# Mutating a helical minibinder against a Helicobacter pylori restriction enzyme S subunit

The target was the S subunit of a type I restriction enzyme from Helicobacter pylori, possibly just one domain of it. The site consisted mostly of loops, with a mix of glycines, hydrophobic side chains and charged groups.

Target sequence: MHKIERLLQTLAPKGVEFRKLGEVCEIIRGKRVTKKEILDKGKYPVVSGGIGFMGYLNEYNREENTITIAQYGTAGFVNWQNQKFWANDVCFSVIPKETLINRYLYYVLTNMQNYLYSISNRSAIPYSISSNNIMQITIPIPPLEIQQEIVKILDAFTELNTELKARKKQYEYYQNMLLDFNDINQNHKDAKEKLAQKPYPKRLKTLLQTLAPKGVEFKTLEEVFEIKNGYTPSKNNPEFWKNGTIPWFRMEDIRENGRILKDSIQHITPKALKGKKLFPKNSIIISTTATIGEHALLIVDSLANQRFTFLSKKRIVILL

Starting minibinder, 63 residues: SREERKKQLEREKQYETNILKALHKRMMRLAKEGDEEKLLETEIDYSFHASEFMYISRELDKF

Here is the predicted structure of the unmutated complex.
Amino acid sequence: MHKIERLLQTLAPKGVEFRKLGEVCEIIRGKRVTKKEILDKGKYPVVSGGIGFMGYLNEYNREENTITIAQYGTAGFVNWQNQKFWANDVCFSVIPKETLINRYLYYVLTNMQNYLYSISNRSAIPYSISSNNIMQITIPIPPLEIQQEIVKILDAFTELNTELKARKKQYEYYQNMLLDFNDINQNHKDAKEKLAQKPYPKRLKTLLQTLAPKGVEFKTLEEVFEIKNGYTPSKNNPEFWKNGTIPWFRMEDIRENGRILKDSIQHITPKALKGKKLFPKNSIIISTTATIGEHALLIVDSLANQRFTFLSKKRIVILL
Amino acid sequence: SREERKKQLEREKQYETNILKALHKRMMRLAKEGDEEKLLETEIDYSFHASEFMYISRELDKF
């Protein structure tokens, strides 16, 4: 039994309380500093709530380990300040009362980042989010011991994910392709609307499912799949093709044989691999061309041309 | 005069609004292009003008 599940059974046997953010936190606007007052170098950053610093001062108005929400710019963007800082007047600080750990609340709010964007005012420039709308957000308040355990787990994942920043472009590409598998127009639109419309009260359940053994093993595509591109051996070299027995897939094979592929029209020899491994059976190939969403399950060790990307399941190391 | 001050603030608000609109378009373009460095610089500029816009708006609320 997962430690969090045992703690929930012991400390919250009737479930977890949900309360409005305004009841359990103070939401405090910063103080204006002008561009003329701001230094290029100084002890403390000046924060708008966005990603970048506006500059520096030699004084601060907020302690380290403070949650910020940008009022303007990327309105609703949730950030974490790990040093003392000066909050500017377009920067909200979210200061929890005694029932919440700062870091727990940060993870709760970042888990609902898209919801925060959805409640921002986008009817005119500049886009903004009101403190009243932020105060009405409902969040789960588990016992402090559960909050601590959630923070311990998610802090460990945060350190791991820093290593993966270099692959974010690939992740976004494949995430979009996976969404296109289920629906070209309507279901994709409905999925986005569902995410934007879902009220937060169910997010503690989602967070706990993510932290369960099955949910904790949910990782980026590159953490779960080995991702490789196909390629085309030189067609002018008969050593790669003559008497070939290794399936080599193209779009034509999907058109002829559907989405579960055991064989191909064309075959290659082991020399065509140039010492590389075949993609193992039970790999998924995905077209990367304008024919978006074309995919197939390969039930044989094989290769495909450069128009396809292979997703192969990695062996997962079980940490518990 | 009070009326001259109000009109000056209204002109300054419109000036800041026009800049914020231009910066918003630039940030959308830079995001599509994947230029993270220029996007960050533009977001910082936007934050300064958003702070000025808010200040002017609060001064206008006094009228």

All structures and outcomes here were computed, and none was confirmed by experiment. Each step mutated the current lead, meaning the best binder up to that point, and was judged against it.

## Helix 2 facing target Ser48 and Arg32

Step 1 combined E43I and Y55F, and in silico, affinity declined relative to the starting design. Binder Glu43 had hydrogen-bonded to target Thr74 and the Ile51 backbone, which an isoleucine side chain cannot do. Ile43 instead lay against target Gln170 and Tyr174, and helix 1 picked up contacts in that same region. Binder Phe55 still touched target Arg32. The lost hydrogen bonds were a plausible cause, though neither mutation was tested alone.

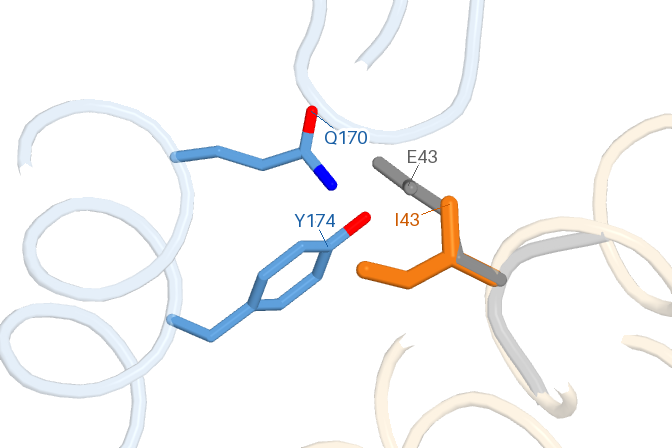
E43I near target Gln170 and Tyr174, with the old binder overlaid on the new pose, the old side chain gray, the new one orange and target residues blue. Throughout, dashed lines are the polar contacts of just the one model drawn; the discussion ignores those that don't recur across predictions.

In step 2, S47D with F53Y improved predicted binding, and this variant became the current lead. Binder Asp47 kept the serine's hydrogen bond to target Ser48 and nestled against that residue, leaving target Met54. Binder Tyr53 rested on target Pro126, as the phenylalanine had, while binder Ile44 lost touch with target Phe53. A carboxylate may have made a better partner for Ser48, but the credit belonged to the pair.

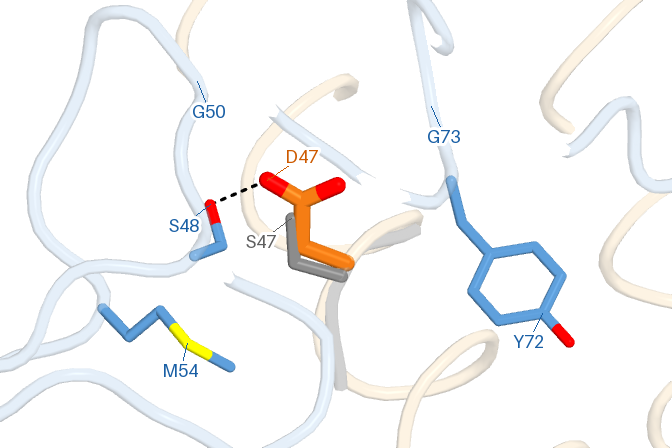
S47D among target Ser48, Gly50, Met54, Tyr72 and Gly73.

Step 3 was Y55L alone, and modelled binding strength seemed far lower than for the current lead. Both side chains touched target Arg32, so the contacts did not explain the drop. Tyrosine's flat, polar-tipped ring probably suited the arginine's guanidinium group better than a branched hydrocarbon did.

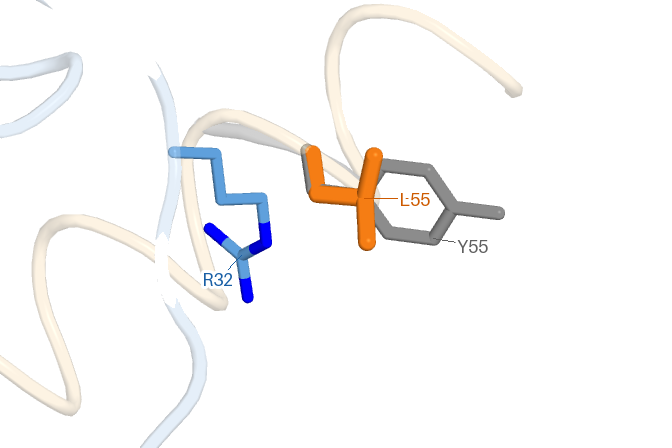
Y55L beside target Arg32, with the old binder overlaid on the new pose.

When the binder took on L40F and D47L in step 4, the result was a predicted loss of binding. Binder position 40 traded target Ile51 for Gly52. Leu47 sat against target Ser48 and Tyr72 but gave up the hydrogen bond to Ser48, although binder Glu43 gained one to target Thr74. This suggested that filling the space at 47 was no substitute for a polar partner, with the caveat that Phe40 could also have been responsible.

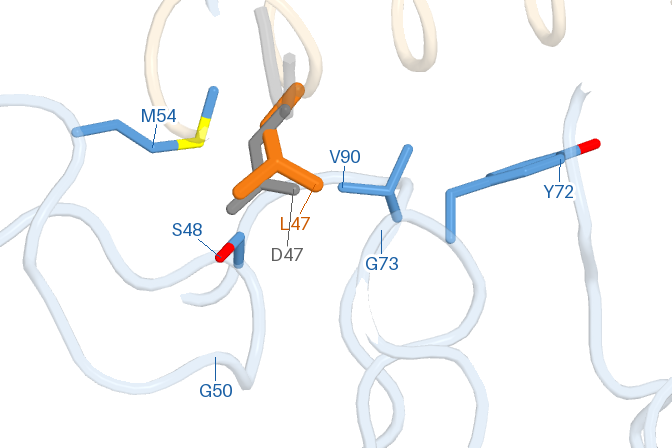
D47L with target Ser48, Met54, Tyr72 and Val90 nearby.

## Around the target's Pro126 and Gly73 loops

Now, when it came to L20H and E52R in step 5, computed binding got far worse. Binder Leu20 had rested on target Pro126, and Glu52 had formed a salt bridge with target Arg32. The variant could not be placed reliably, leaving no new contacts to interpret. Putting a positive charge opposite Arg32 and a more polar ring against the proline were both reasonable suspects.

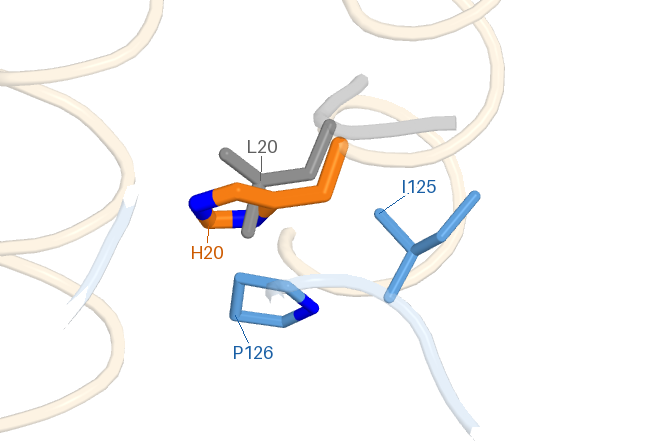
L20H with target Ile125 and Pro126.

What Y46W and R58G did to predicted binding in step 6 was weaken it sharply. Binder Tyr46 had touched target Gly73; the tryptophan also hydrogen-bonded to that backbone and reached target Ile125 and Tyr127. Gly58 removed a positive charge near target Arg29 but made no lasting contact. Elsewhere, new hydrogen bonds appeared, while binder Lys21, Asp47 and Phe48 lost packing against target Ile125, Ser48 and Ile38, respectively. The bulky indole may have unsettled its neighbours, or glycine may have loosened the helix.

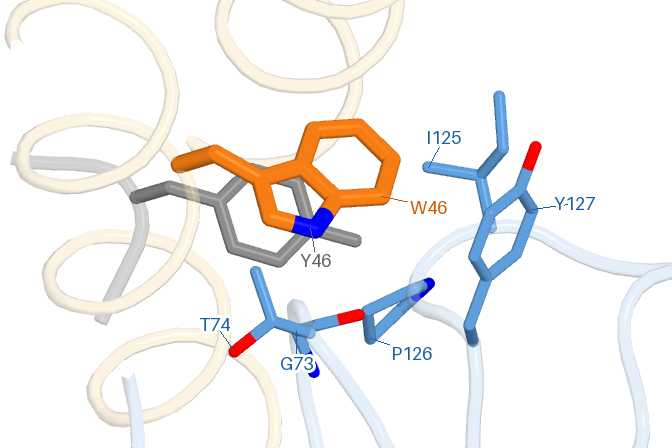
Y46W among target Gly73, Thr74, Ile125, Pro126 and Tyr127.

## The middle of helix 2

Step 7 paired I44Q with A50S, and in silico, affinity fell far below the current lead's. Binder Ile44 had lain against target Gly52, whereas glutamine only grazed Gly52 and Phe53. Binder Ser50 kept the alanine's contact with target Tyr72 and added Pro126. Both mutations put polar groups where nonpolar ones had packed, perhaps at a cost in shedding water that no new hydrogen bond repaid.

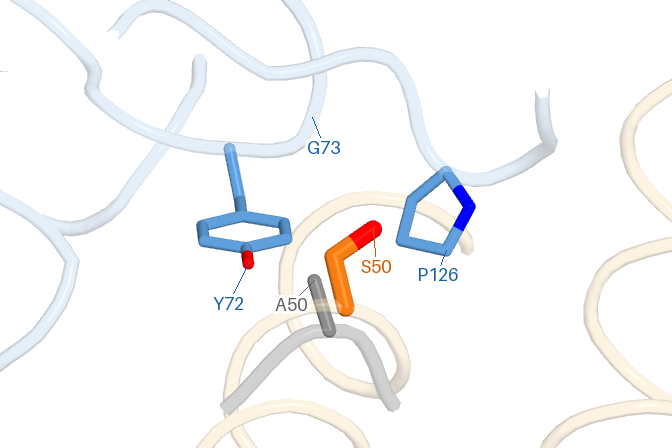
A50S near target Tyr72, Gly73 and Pro126.

In step 8, D47E with F48V greatly weakened modelled binding. Binder Phe48 had spanned target Lys35, Ile38 and Met54, but the smaller valine only brushed Lys35 and Met54. Binder Glu47 still touched target Ser48, while its hydrogen bond moved to the Gly50 backbone. Losing the broad aromatic contact looked the likelier cause, though the longer acid could have contributed.

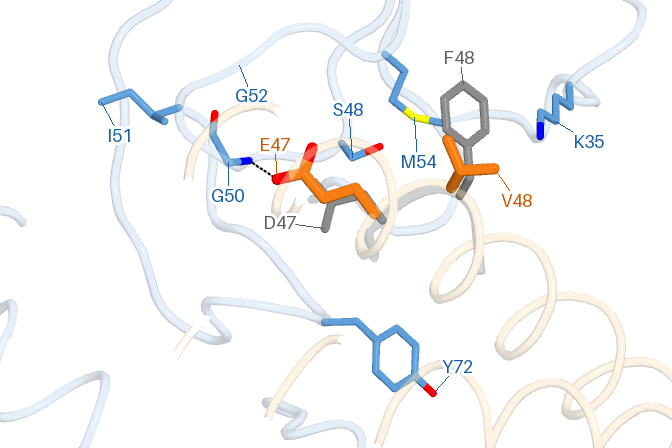
D47E and F48V with target Lys35, Ser48, Gly50 and Met54 among the surrounding residues.

Step 9 brought Y46R and M54A, and predicted binding strength seemed higher than for the current lead, so both were carried forward. Binder Arg46 stayed against target Gly73 and added a hydrogen bond to Thr74. The binder's Met54 had touched target Arg29, Tyr72, Asp89 and Val90, of which alanine kept only Tyr72. Binder Asp47 switched its hydrogen bond from target Ser48 to the Gly50 backbone, and binder Glu43 bonded to the backbone of target Ile51. A flexible donor at 46, less bulk at 54, or both may have let the helix settle more comfortably.

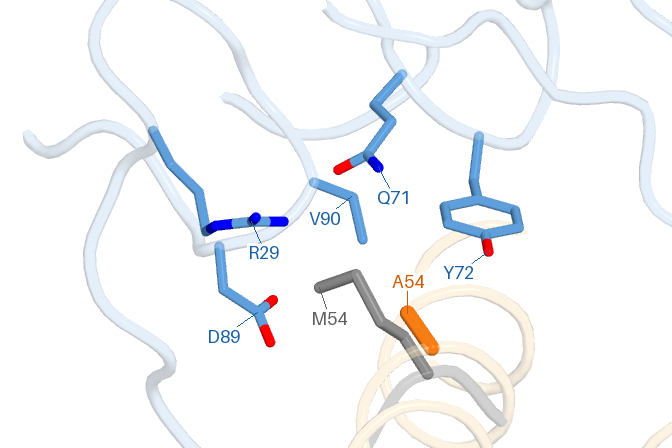
M54A facing target Arg29, Gln71, Tyr72, Asp89 and Val90.

## Helix 1 at target Pro126

When the binder took on L20M alone in step 10, the result was an improvement in computed binding, and this became the current lead. Methionine leaned on target Pro126 just as leucine had. Binder Asp47 recovered its hydrogen bond to target Ser48, while the backbone bonds gained in step 9 disappeared. The contacts gave no clear explanation, but an unbranched, flexible chain may have fitted the proline ring better.

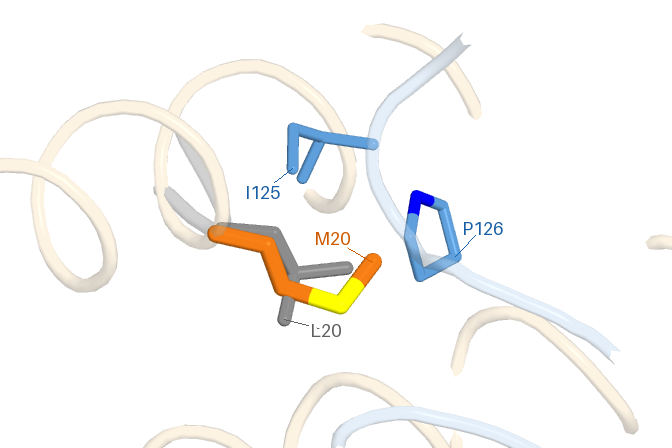
L20M beside target Ile125 and Pro126, with the old binder overlaid on the new pose.

## Target Arg32, Asp89 and the rim

Now, when it came to I44K and Y55D in step 11, predicted binding stayed about where it was, and neither mutation was kept. Binder position 44 moved from target Gly52 to Met54, and Asp55 added a salt bridge to the existing contact with target Arg32. Binder Glu43 engaged target Gly50 and Ile51, while Asp47 lost its bond to target Ser48. Charge pairing may have stood in for the tyrosine ring, although the two mutations could also have offset each other.

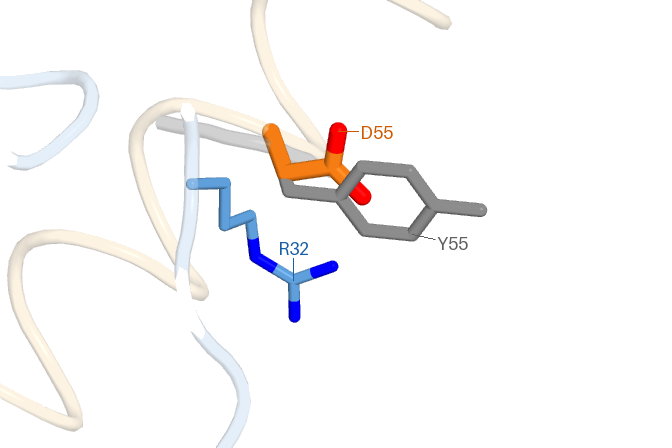
Y55D next to target Arg32.

What E43T and S51G did to modelled binding in step 12 was weaken it. Binder Glu43 had no consistent contact by then, and threonine gained one with target Ile51. Gly51, however, lost the serine's hydrogen bond to target Asp89 and only skimmed Arg32 and Val90. The binder shifted, breaking the contacts of its Lys21, His24 and Arg46 with target Ile125, Tyr127 and Gly73, respectively. Replacing a hydrogen-bonding residue with flexible glycine possibly allowed that movement.

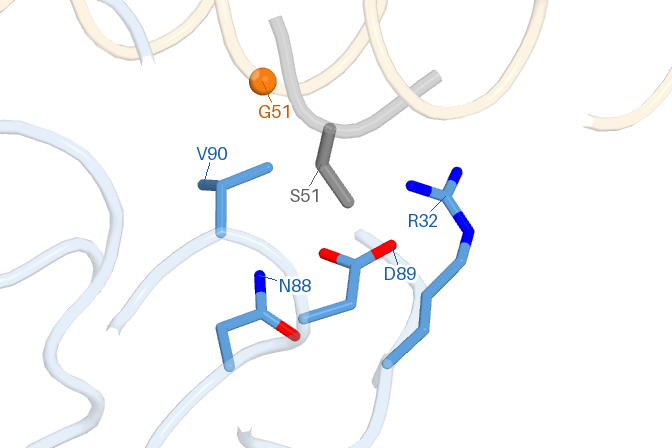
S51G near target Arg32, Asn88, Asp89 and Val90.

Step 13 combined A31N and D45E, and in silico, affinity was roughly on par with the current lead, which stayed in place. Binder position 31 had no stable target contact before or after, and position 45 lost only a glancing one with target Lys35. Both probably lay too far out to matter much.

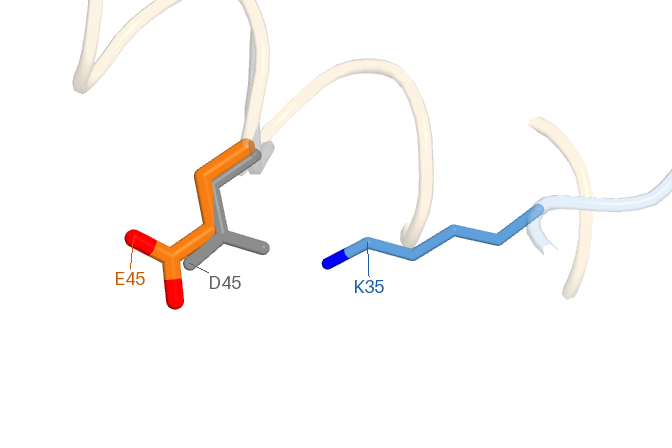
D45E with target Lys35.

In step 14, S51M had essentially no effect on predicted binding and was not kept. Methionine gave up the hydrogen bond to target Asp89 but lay against target Met54 and Asn88. That bond thus appeared replaceable by packing, which the glycine of step 12 could hardly have offered.

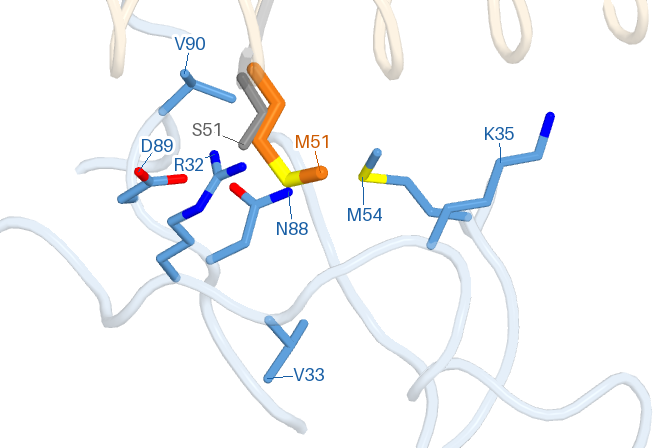
S51M with target Arg32, Met54, Asn88 and Asp89 among its neighbours.

Step 15 joined A31R with Y55I, and computed binding strength seemed lower than for the current lead. Binder Arg31 found no regular partner on the target. Ile55 still touched target Arg32, and binder Ile44 regained contact with target Phe53. Given the Y55L result, a branched hydrocarbon beside the arginine was the likelier cause, though this pair did not isolate it.

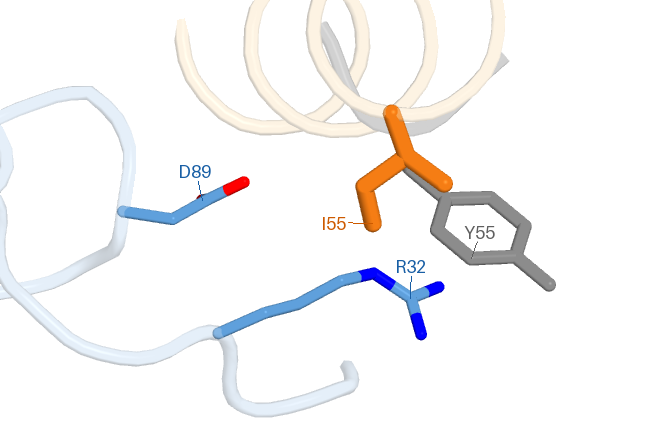
Y55I near target Arg32 and Asp89.

## The whole interface

The best design overall came from step 10. It carried L20M, Y46R, S47D, F53Y and M54A, and was predicted to bind far better than the start, with a confidently modelled interface.

Final sequence: SREERKKQLEREKQYETNIMKALHKRMMRLAKEGDEEKLLETEIDRDFHASEYAYISRELDKF

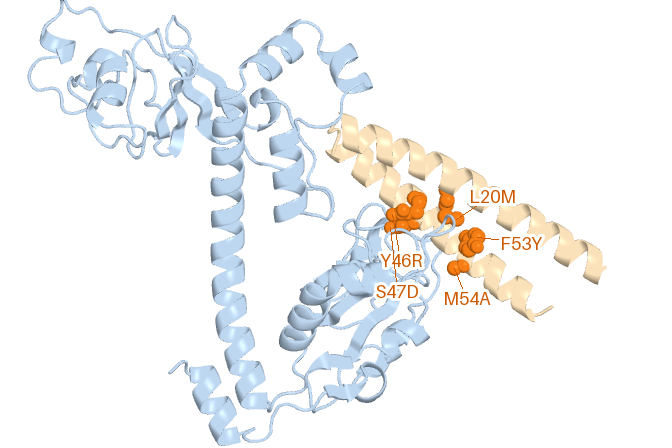
The final complex, with the target pale blue, the binder pale orange and side chains that differ from the start as orange spheres.

On binder helix 1, the predictions favored methionine over leucine at 20 against target Pro126, with Lys21 and His24 covering target Ile125 and His24 also reaching Tyr127. On helix 2, they favored a short acid at 47 for target Ser48, an aromatic ring at 48 across target Lys35, Ile38 and Met54, and Ile44 against target Gly52. Binder Arg46, Tyr53 and a small Ala54 lined the target's Tyr72 and Gly73 loop. Target Arg32 was met by an acid at 52 and tyrosine at 55, and target Asp89 by binder Ser51 and a salt bridge from Arg58. Methionine at 51 was tolerated, as was aspartate at 55 alongside Lys44.

The predictions argued most directly against a branched hydrocarbon at binder position 55. From paired mutations only, they also disfavored histidine at 20, glutamine at 44, tryptophan at 46, leucine or glutamate at 47, valine at 48, serine at 50, a positive charge at 52, and glycine within helix 2.